Designing a nanobody against a bacterial DNA repair methyltransferase

A methionine in the C-terminal tail of the target, bacterial methylated-DNA--protein-cysteine methyltransferase, offers a binder both a greasy side chain and a backbone to pair with. The starting nanobody meets it with CDR3, while CDR1 and CDR2 lie against a nearby helix and loops.

Target: MQYTAHYNSPFGSMTLASDGTALVGLWFDGQKYFAATLEEEHKQKSLPVFQETCRWLDLYFSGKKPDFLPSLAPKATPFRQKVWDVLLSIPYGETITYGEIARRIGMEKAAHAVGGAVAHNPISVIVPCHRVVGTSGSLTGYADGIDKKVQLLTLEGVDMTQFFMP

Starting nanobody: QVQLVESGGGLVQAGGSLRLSCGASGTTFIAIDMGWYRQASGKQRELVASILLTGIAKYADSVKGRFTISRDNAKNTVYLQMNSLKPEDTAVYYCKALLIEGSGIYDYWGQGTQVTVSS

This is the structural model for those sequences.
Amino acid sequence: MQYTAHYNSPFGSMTLASDGTALVGLWFDGQKYFAATLEEEHKQKSLPVFQETCRWLDLYFSGKKPDFLPSLAPKATPFRQKVWDVLLSIPYGETITYGEIARRIGMEKAAHAVGGAVAHNPISVIVPCHRVVGTSGSLTGYADGIDKKVQLLTLEGVDMTQFFMP
Amino acid sequence: QVQLVESGGGLVQAGGSLRLSCGASGTTFIAIDMGWYRQASGKQRELVASILLTGIAKYADSVKGRFTISRDNAKNTVYLQMNSLKPEDTAVYYCKALLIEGSGIYDYWGQGTQVTVSS
């Protein structure tokens, strides 16, 4: 059984999902792959993990770096989990390339497959797929639109003039 | 092309207030980020405050509680309300805007407006 909640962010409305104890999904409403990992049977419920996630989002969207992490349990293949673990290691206000992620997981020629894993991130913002860019400075894409990626990175203090719109 | 025009600078006594404004013209795009930087004589330009098009603002520690940044997206204009001014706030204040134009992402700067706070 999965549970859901709603959050109104300054960047758009969001849907949260949980297995009862850990966050399993966080999406901007209407993004690509919205709720793709959400089970058919689910219901709205107030949960401690949702309260903690909303506190994290409140801090983040106020322009601060949260100093804690909600409990996360996204369901994934071993490959995707490795990629998402690298995403979680990207510091606030920094970016990394798809190729560097591939190198860190020991699969240096897997940059295209890494791109797929990044795009299917089920926990937007907290697992920071918006911090992944192309080697030459291309912003590449974002599940909720590339303009949102620019806004998220700008909020984090990244110098955006080093990047370009594909 | 894109031009940023600052106004509202001047001479004011310590403890006084000023309101800066800066409008972006020559573009149909709303700036992603707008802000104010200042440069005192002999020093490097430093961020004072910035504000995203969504209204989220950031401040330098030295101005928190005294300065308020705001923006009017319909006019593509940013404002800086400066209260409780100190002589240390004396600087040329520059407006900056971040805009997406085609495939590029660009910073644009105004020419600056002098703020002088007398003791």

All structures and outcomes here are computed, not measured, so real binding may differ. Numbering is sequential along each chain rather than by an antibody scheme. Each round mutates the parent, meaning the best design so far.

1. What does I56A + I105T + Y106F do? In CDR2, Ile56 rests on the target's Pro10, Phe11, Phe61 and Leu155; in CDR3, Ile105 covers target Met160 and Met165, and Tyr106 grazes target Thr161. Prediction: The modelled interface deteriorates sharply, leaving no reliable pose. Lost hydrophobic bulk is a plausible cause, though no single mutation can be blamed.

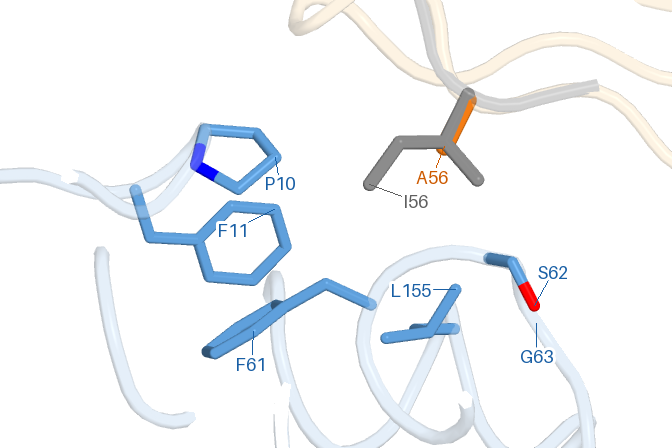
I56A near target Pro10, Phe11, Phe61 and Leu155, with the old side chain gray, the new one orange and target residues blue. Throughout, dashed lines are the polar contacts of just the one model drawn; the discussion ignores those that don't recur across predictions.

2. How about I56A + L98Y + D107N? Ile56 occupies that same hydrophobic patch, while in CDR3 Leu98 touches target Met160 and Asp107 lies against target Thr161, near Asp159. Prediction: This is computed to be highly unfavorable, and the nanobody cannot be placed with confidence. Suspicion falls on the recurring alanine, but it is never tested alone.

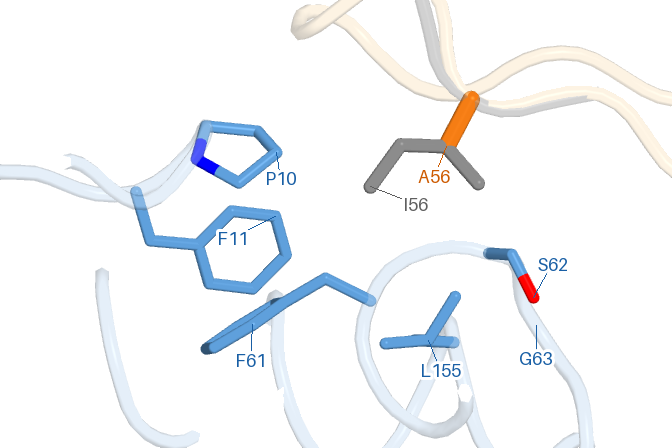
I56A beside target Pro10, Phe11, Phe61 and Leu155.

3. What follows from I56L + L99I + S103R? Ile56 sits on its patch; in CDR3, Leu99 has no lasting target contact and Ser103 pairs backbones with target Met165. Prediction: The trio is predicted to strengthen binding and becomes the parent. Arg103 keeps the pairing, adds a hydrogen bond to that backbone and reaches target Phe164, while binder Ile32 gains target Gln151. However, Leu56 loses target Phe61, and binder Leu52 and Lys58 give up contacts with target Leu155. Which mutation helps is unresolved.

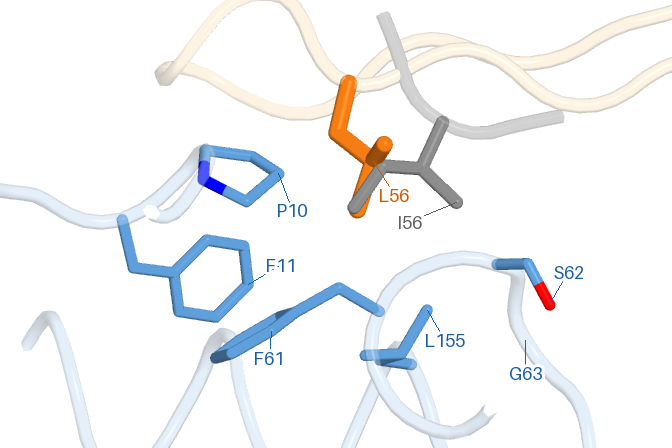
I56L among target Pro10, Phe11, Phe61 and Leu155.

4. What happens with L52T, where CDR2's leucine leans on target Phe11 and Thr154? Prediction: The modelled interaction gets much weaker, and no dependable pose emerges. Threonine is shorter and more polar, so it probably cannot fill the space between these residues.

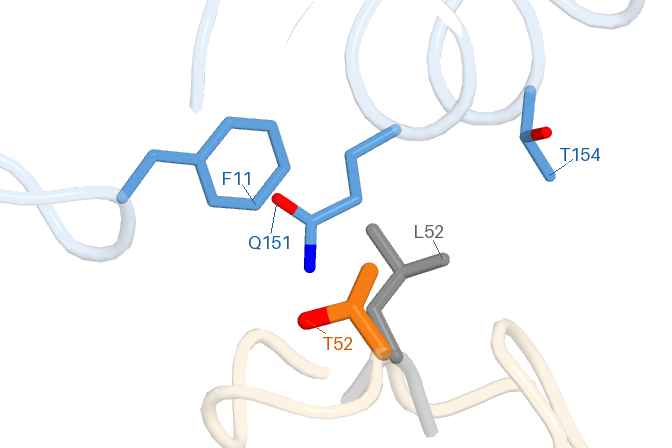
L52T with target Phe11, Gln151 and Thr154.

5. How does R103I fare, given that the arginine touches target Phe164 and bonds to the backbone of target Met165? Prediction: Modelled binding is essentially unchanged, and the parent stays. Ile103 retains only the backbone pairing, suggesting that arginine's extra contacts add little.

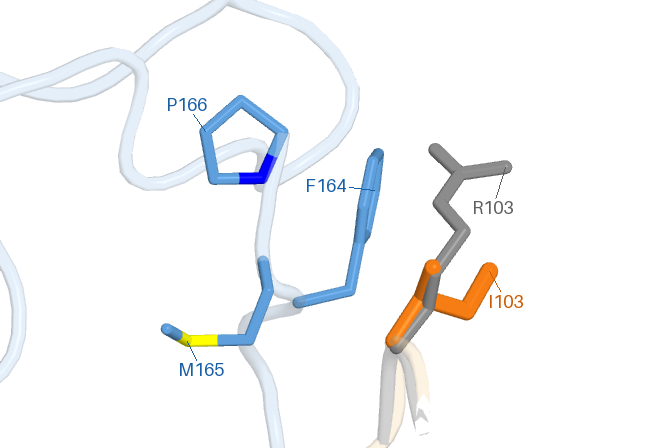
R103I alongside target Phe164, Met165 and Pro166.

6. What about D33E + L52F + L98M? Asp33 in CDR1 touches target Thr154, Leu52 spans target Phe11 and Thr154, and Leu98 meets target Met160. Prediction: The set is predicted to weaken binding greatly, with no trustworthy placement. Longer or bulkier side chains may crowd the target helix, although their effects cannot be separated.

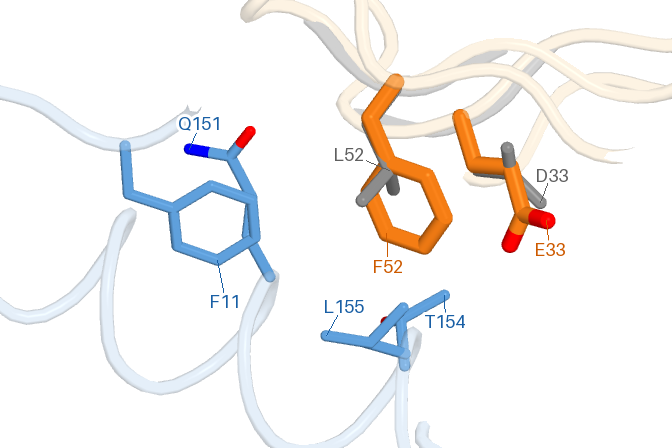
D33E + L52F facing target Phe11, Gln151, Thr154 and Leu155.

7. Where does D33W + L52K + R103A lead? Asp33 and Leu52 share target Thr154, Leu52 also meets target Phe11, and Arg103 holds the target's tail at Phe164 and Met165. Prediction: The modelled interface deteriorates severely, and the pose becomes uncertain. A large ring or a buried charge could each be responsible.

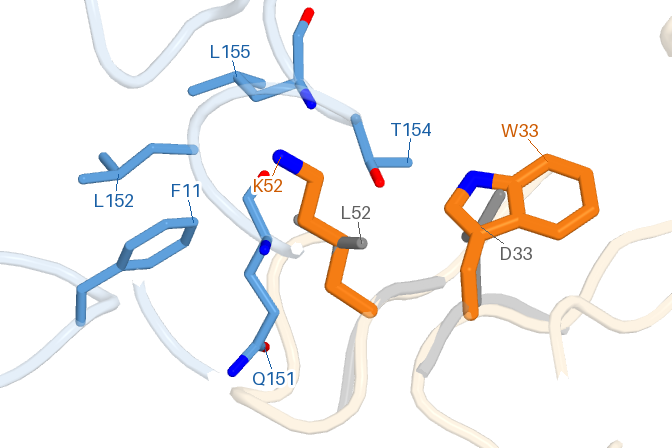
D33W + L52K near target Phe11, Gln151, Thr154 and Leu155.

8. And L52K alone, replacing the leucine against target Phe11 and Thr154? Prediction: It is computed to be strongly unfavorable, again without a credible pose. This mutation would suffice to explain the previous round, probably because it brings a charge into a largely nonpolar contact.

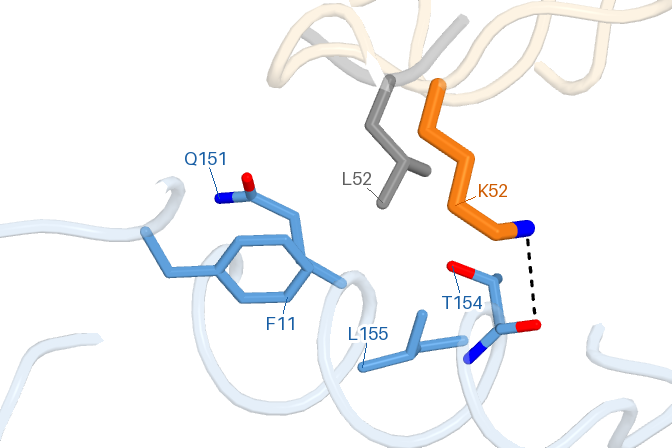
L52K beside target Phe11, Gln151, Thr154 and Leu155.

9. What would you expect from T54V, where CDR2's threonine rests on target Phe11? Prediction: The mutation is predicted to boost binding greatly and is carried forward. Val54 keeps that contact, and its backbone now hydrogen-bonds to target Gln151. Swapping a hydroxyl for a methyl preserves the shape and likely suits the aromatic neighbor, since burying an unpaired hydroxyl is costly.

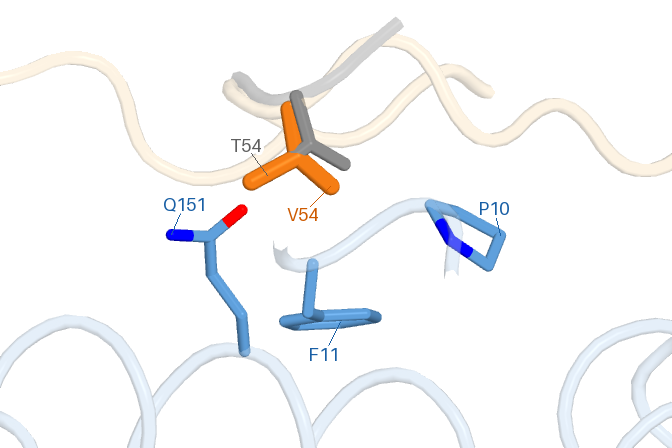
T54V with target Pro10, Phe11 and Gln151.

10. What does L53D do next door, where the leucine's backbone bonds to target Gln151? Prediction: The modelled interaction gets far weaker. The pose shifts, Asp53 meets target Thr77, and binder Ile32, Leu52 and Val54 all lose their contacts with target Gln151. The new charge may be hard to accommodate in the original orientation.

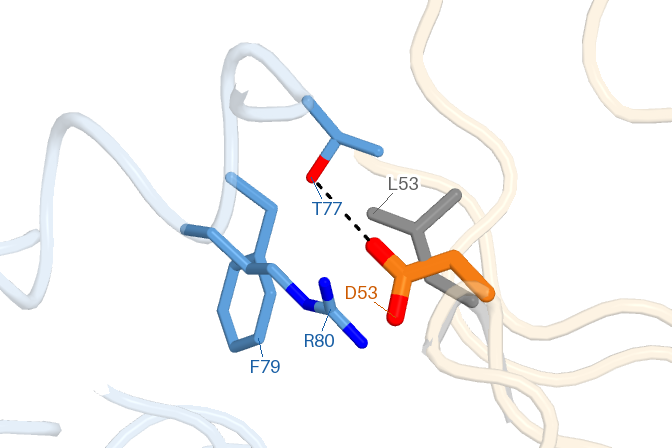
L53D near target Thr77, Phe79 and Arg80, with the parent laid onto the variant's pose.

11. How does R103K compare, replacing the arginine on target Phe164 and Met165? Prediction: The swap is computed to be neutral, so arginine stays. Lys103 touches target Pro166 instead of Phe164 and preserves the backbone pairing, which again seems to matter more than the side chain.

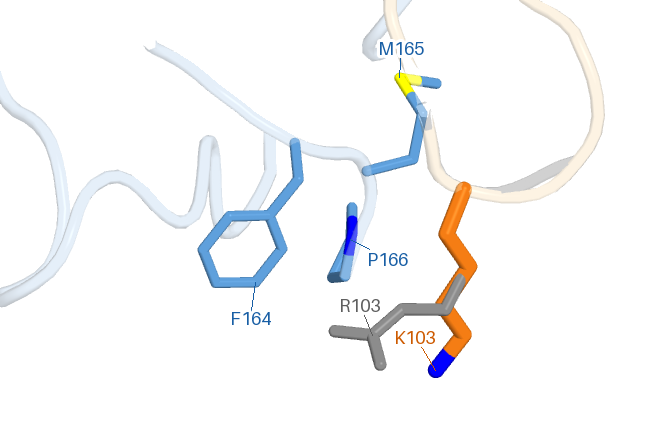
R103K alongside target Phe164, Met165 and Pro166.

12. What comes of I105L, when the parent's isoleucine contacts target Met160? Prediction: The modelled interface holds about level, and the mutation is not kept. Leu105 reaches target Val150, Phe164 and Met165 as well as Met160, so a wider spread of contacts need not mean a better design.

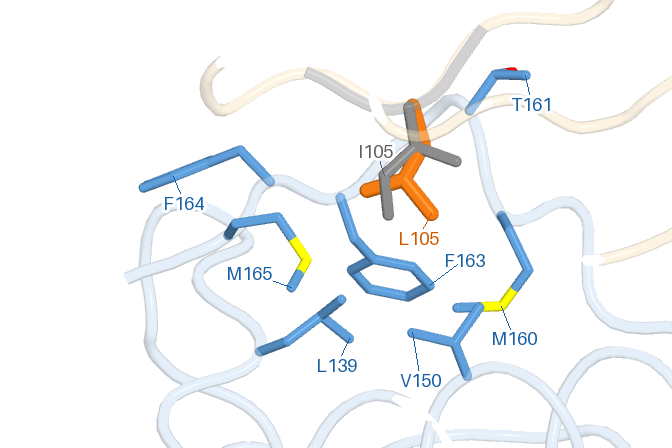
I105L among target Val150, Met160, Phe164 and Met165.

13. What is the effect of D33L + I100H + I105V? The old residues touch target Thr154, Met165 and Met160, respectively. Prediction: Together they are predicted to diminish binding sharply. Each new residue keeps its partner; binder Lys58 regains a hydrogen bond to the backbone of target Leu155, and binder Ile32 loses target Gln151. These modest changes do not explain so large a drop.

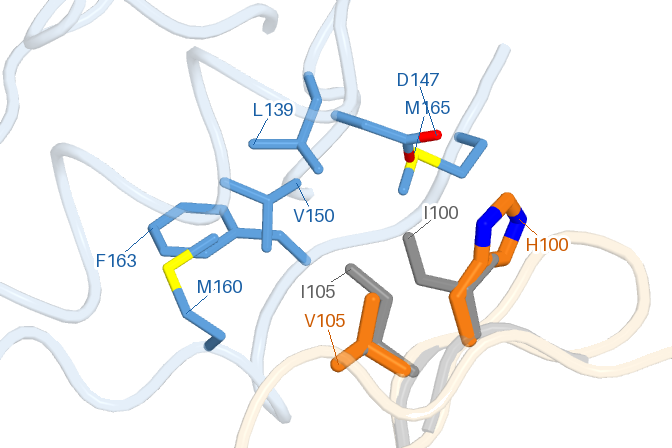
I100H + I105V near target Asp147, Val150, Met160 and Met165.

14. How does D107G turn out, given that the aspartate lies on target Thr161, close to the like charge of target Asp159? Prediction: It is predicted to weaken binding. Gly107 only brushes that threonine, so lost packing or a floppier loop may outweigh any relief from repulsion.

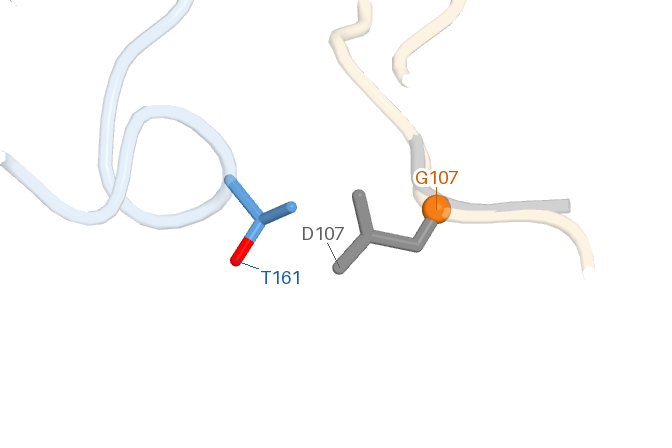
D107G next to target Thr161.

15. What about D33S + L98F + G102Y? Asp33 meets target Thr154, Leu98 meets target Met160, and Gly102 in CDR3 skims target Met165. Prediction: The combination is computed to be very unfavorable, with no settled pose to inspect. The added rings may not fit, or the loop may need glycine's flexibility.

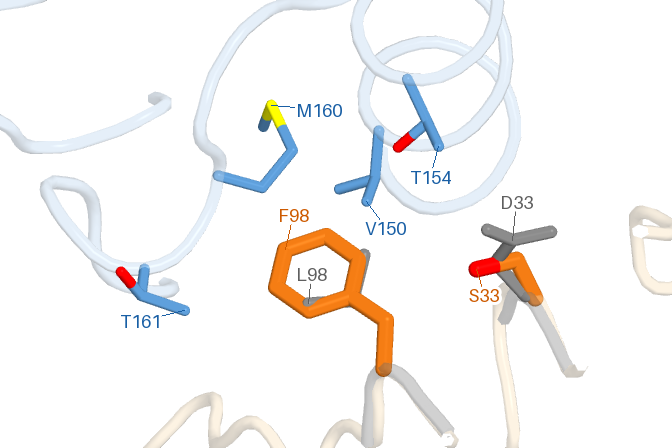
D33S + L98F facing target Val150, Thr154, Met160 and Thr161.

16. What does L56F + R103S + I105A bring? Leu56 now contacts target Pro10, Phe61 and Leu155, Arg103 lies along target Phe164 and Met165, and Ile105 touches target Met160. Prediction: The modelled interaction gets much weaker, and its geometry is unclear. Crowding at 56 or lost packing at 105 seem likelier causes than the change at tolerant 103.

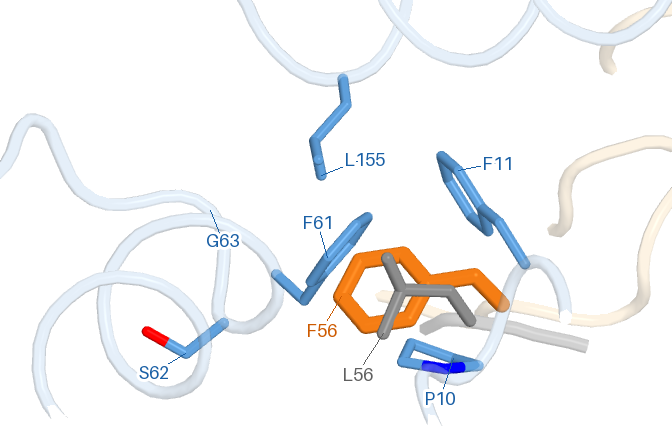
L56F beside target Pro10, Phe11, Phe61 and Leu155.

17. What happens with L56I, which restores the starting residue where leucine meets target Pro10, Phe61 and Leu155? Prediction: The modelled interface improves, and the mutation is kept. Ile56 has the same partners, binder Lys58 bonds to the backbone of target Leu155, and binder Asp107 no longer sits close to target Asp159. Isoleucine's branching may seat the loop better, which suggests that round 3 gained for reasons other than I56L.

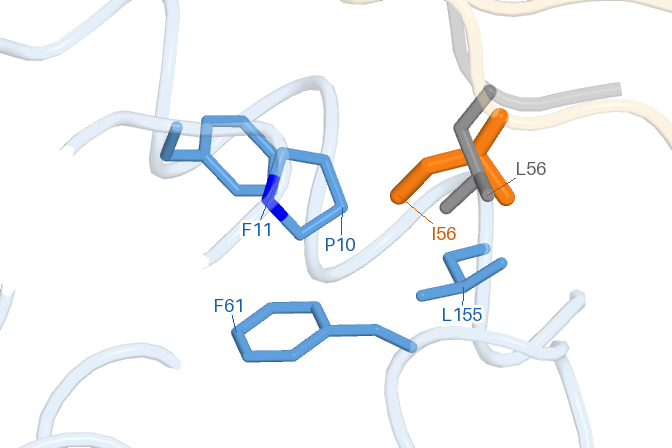
L56I among target Pro10, Phe11, Phe61 and Leu155.

The best design carries T54V + L99I + S103R. Its interface is modelled with confidence, and it is predicted to bind far better than the start.

Final nanobody: QVQLVESGGGLVQAGGSLRLSCGASGTTFIAIDMGWYRQASGKQRELVASILLVGIAKYADSVKGRFTISRDNAKNTVYLQMNSLKPEDTAVYYCKALIIEGRGIYDYWGQGTQVTVSS

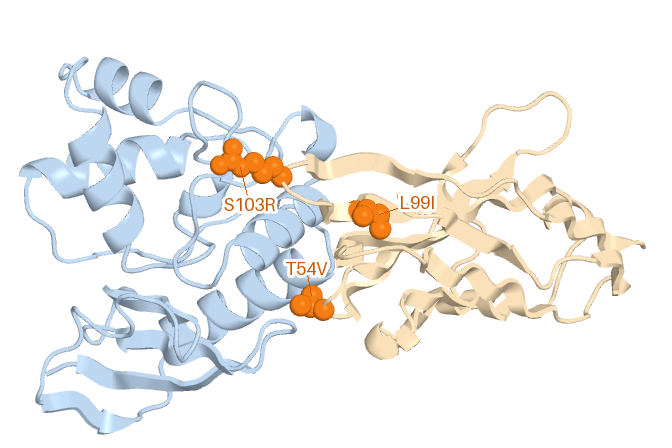
The final complex, with the target pale blue, the binder pale orange and the T54V + L99I + S103R side chains as orange spheres.

So what does this target want? The predictions favor aliphatic CDR2 side chains over the target's Pro10, Phe11, Phe61 and Leu155: leucine at 52, valine at 54 and isoleucine at 56, each supported by a single-mutation comparison. Around them, the binder's backbone at 53 and 54 bonds to target Gln151, and its Lys58 to the backbone of target Leu155.

In CDR3, the favored design lays Leu98, Ile100 and Ile105 over target Met160 and Met165, with leucine about as good at 105. Binder position 103 pairs through its backbone and accepts arginine, lysine or isoleucine.

The predictions argue against threonine or lysine at binder position 52, aspartate at 53 and glycine at 107. Shrinking 56 or 105, putting rings at 52, 56 or 98, and replacing Asp33 also look risky, though that evidence comes only from combined mutations.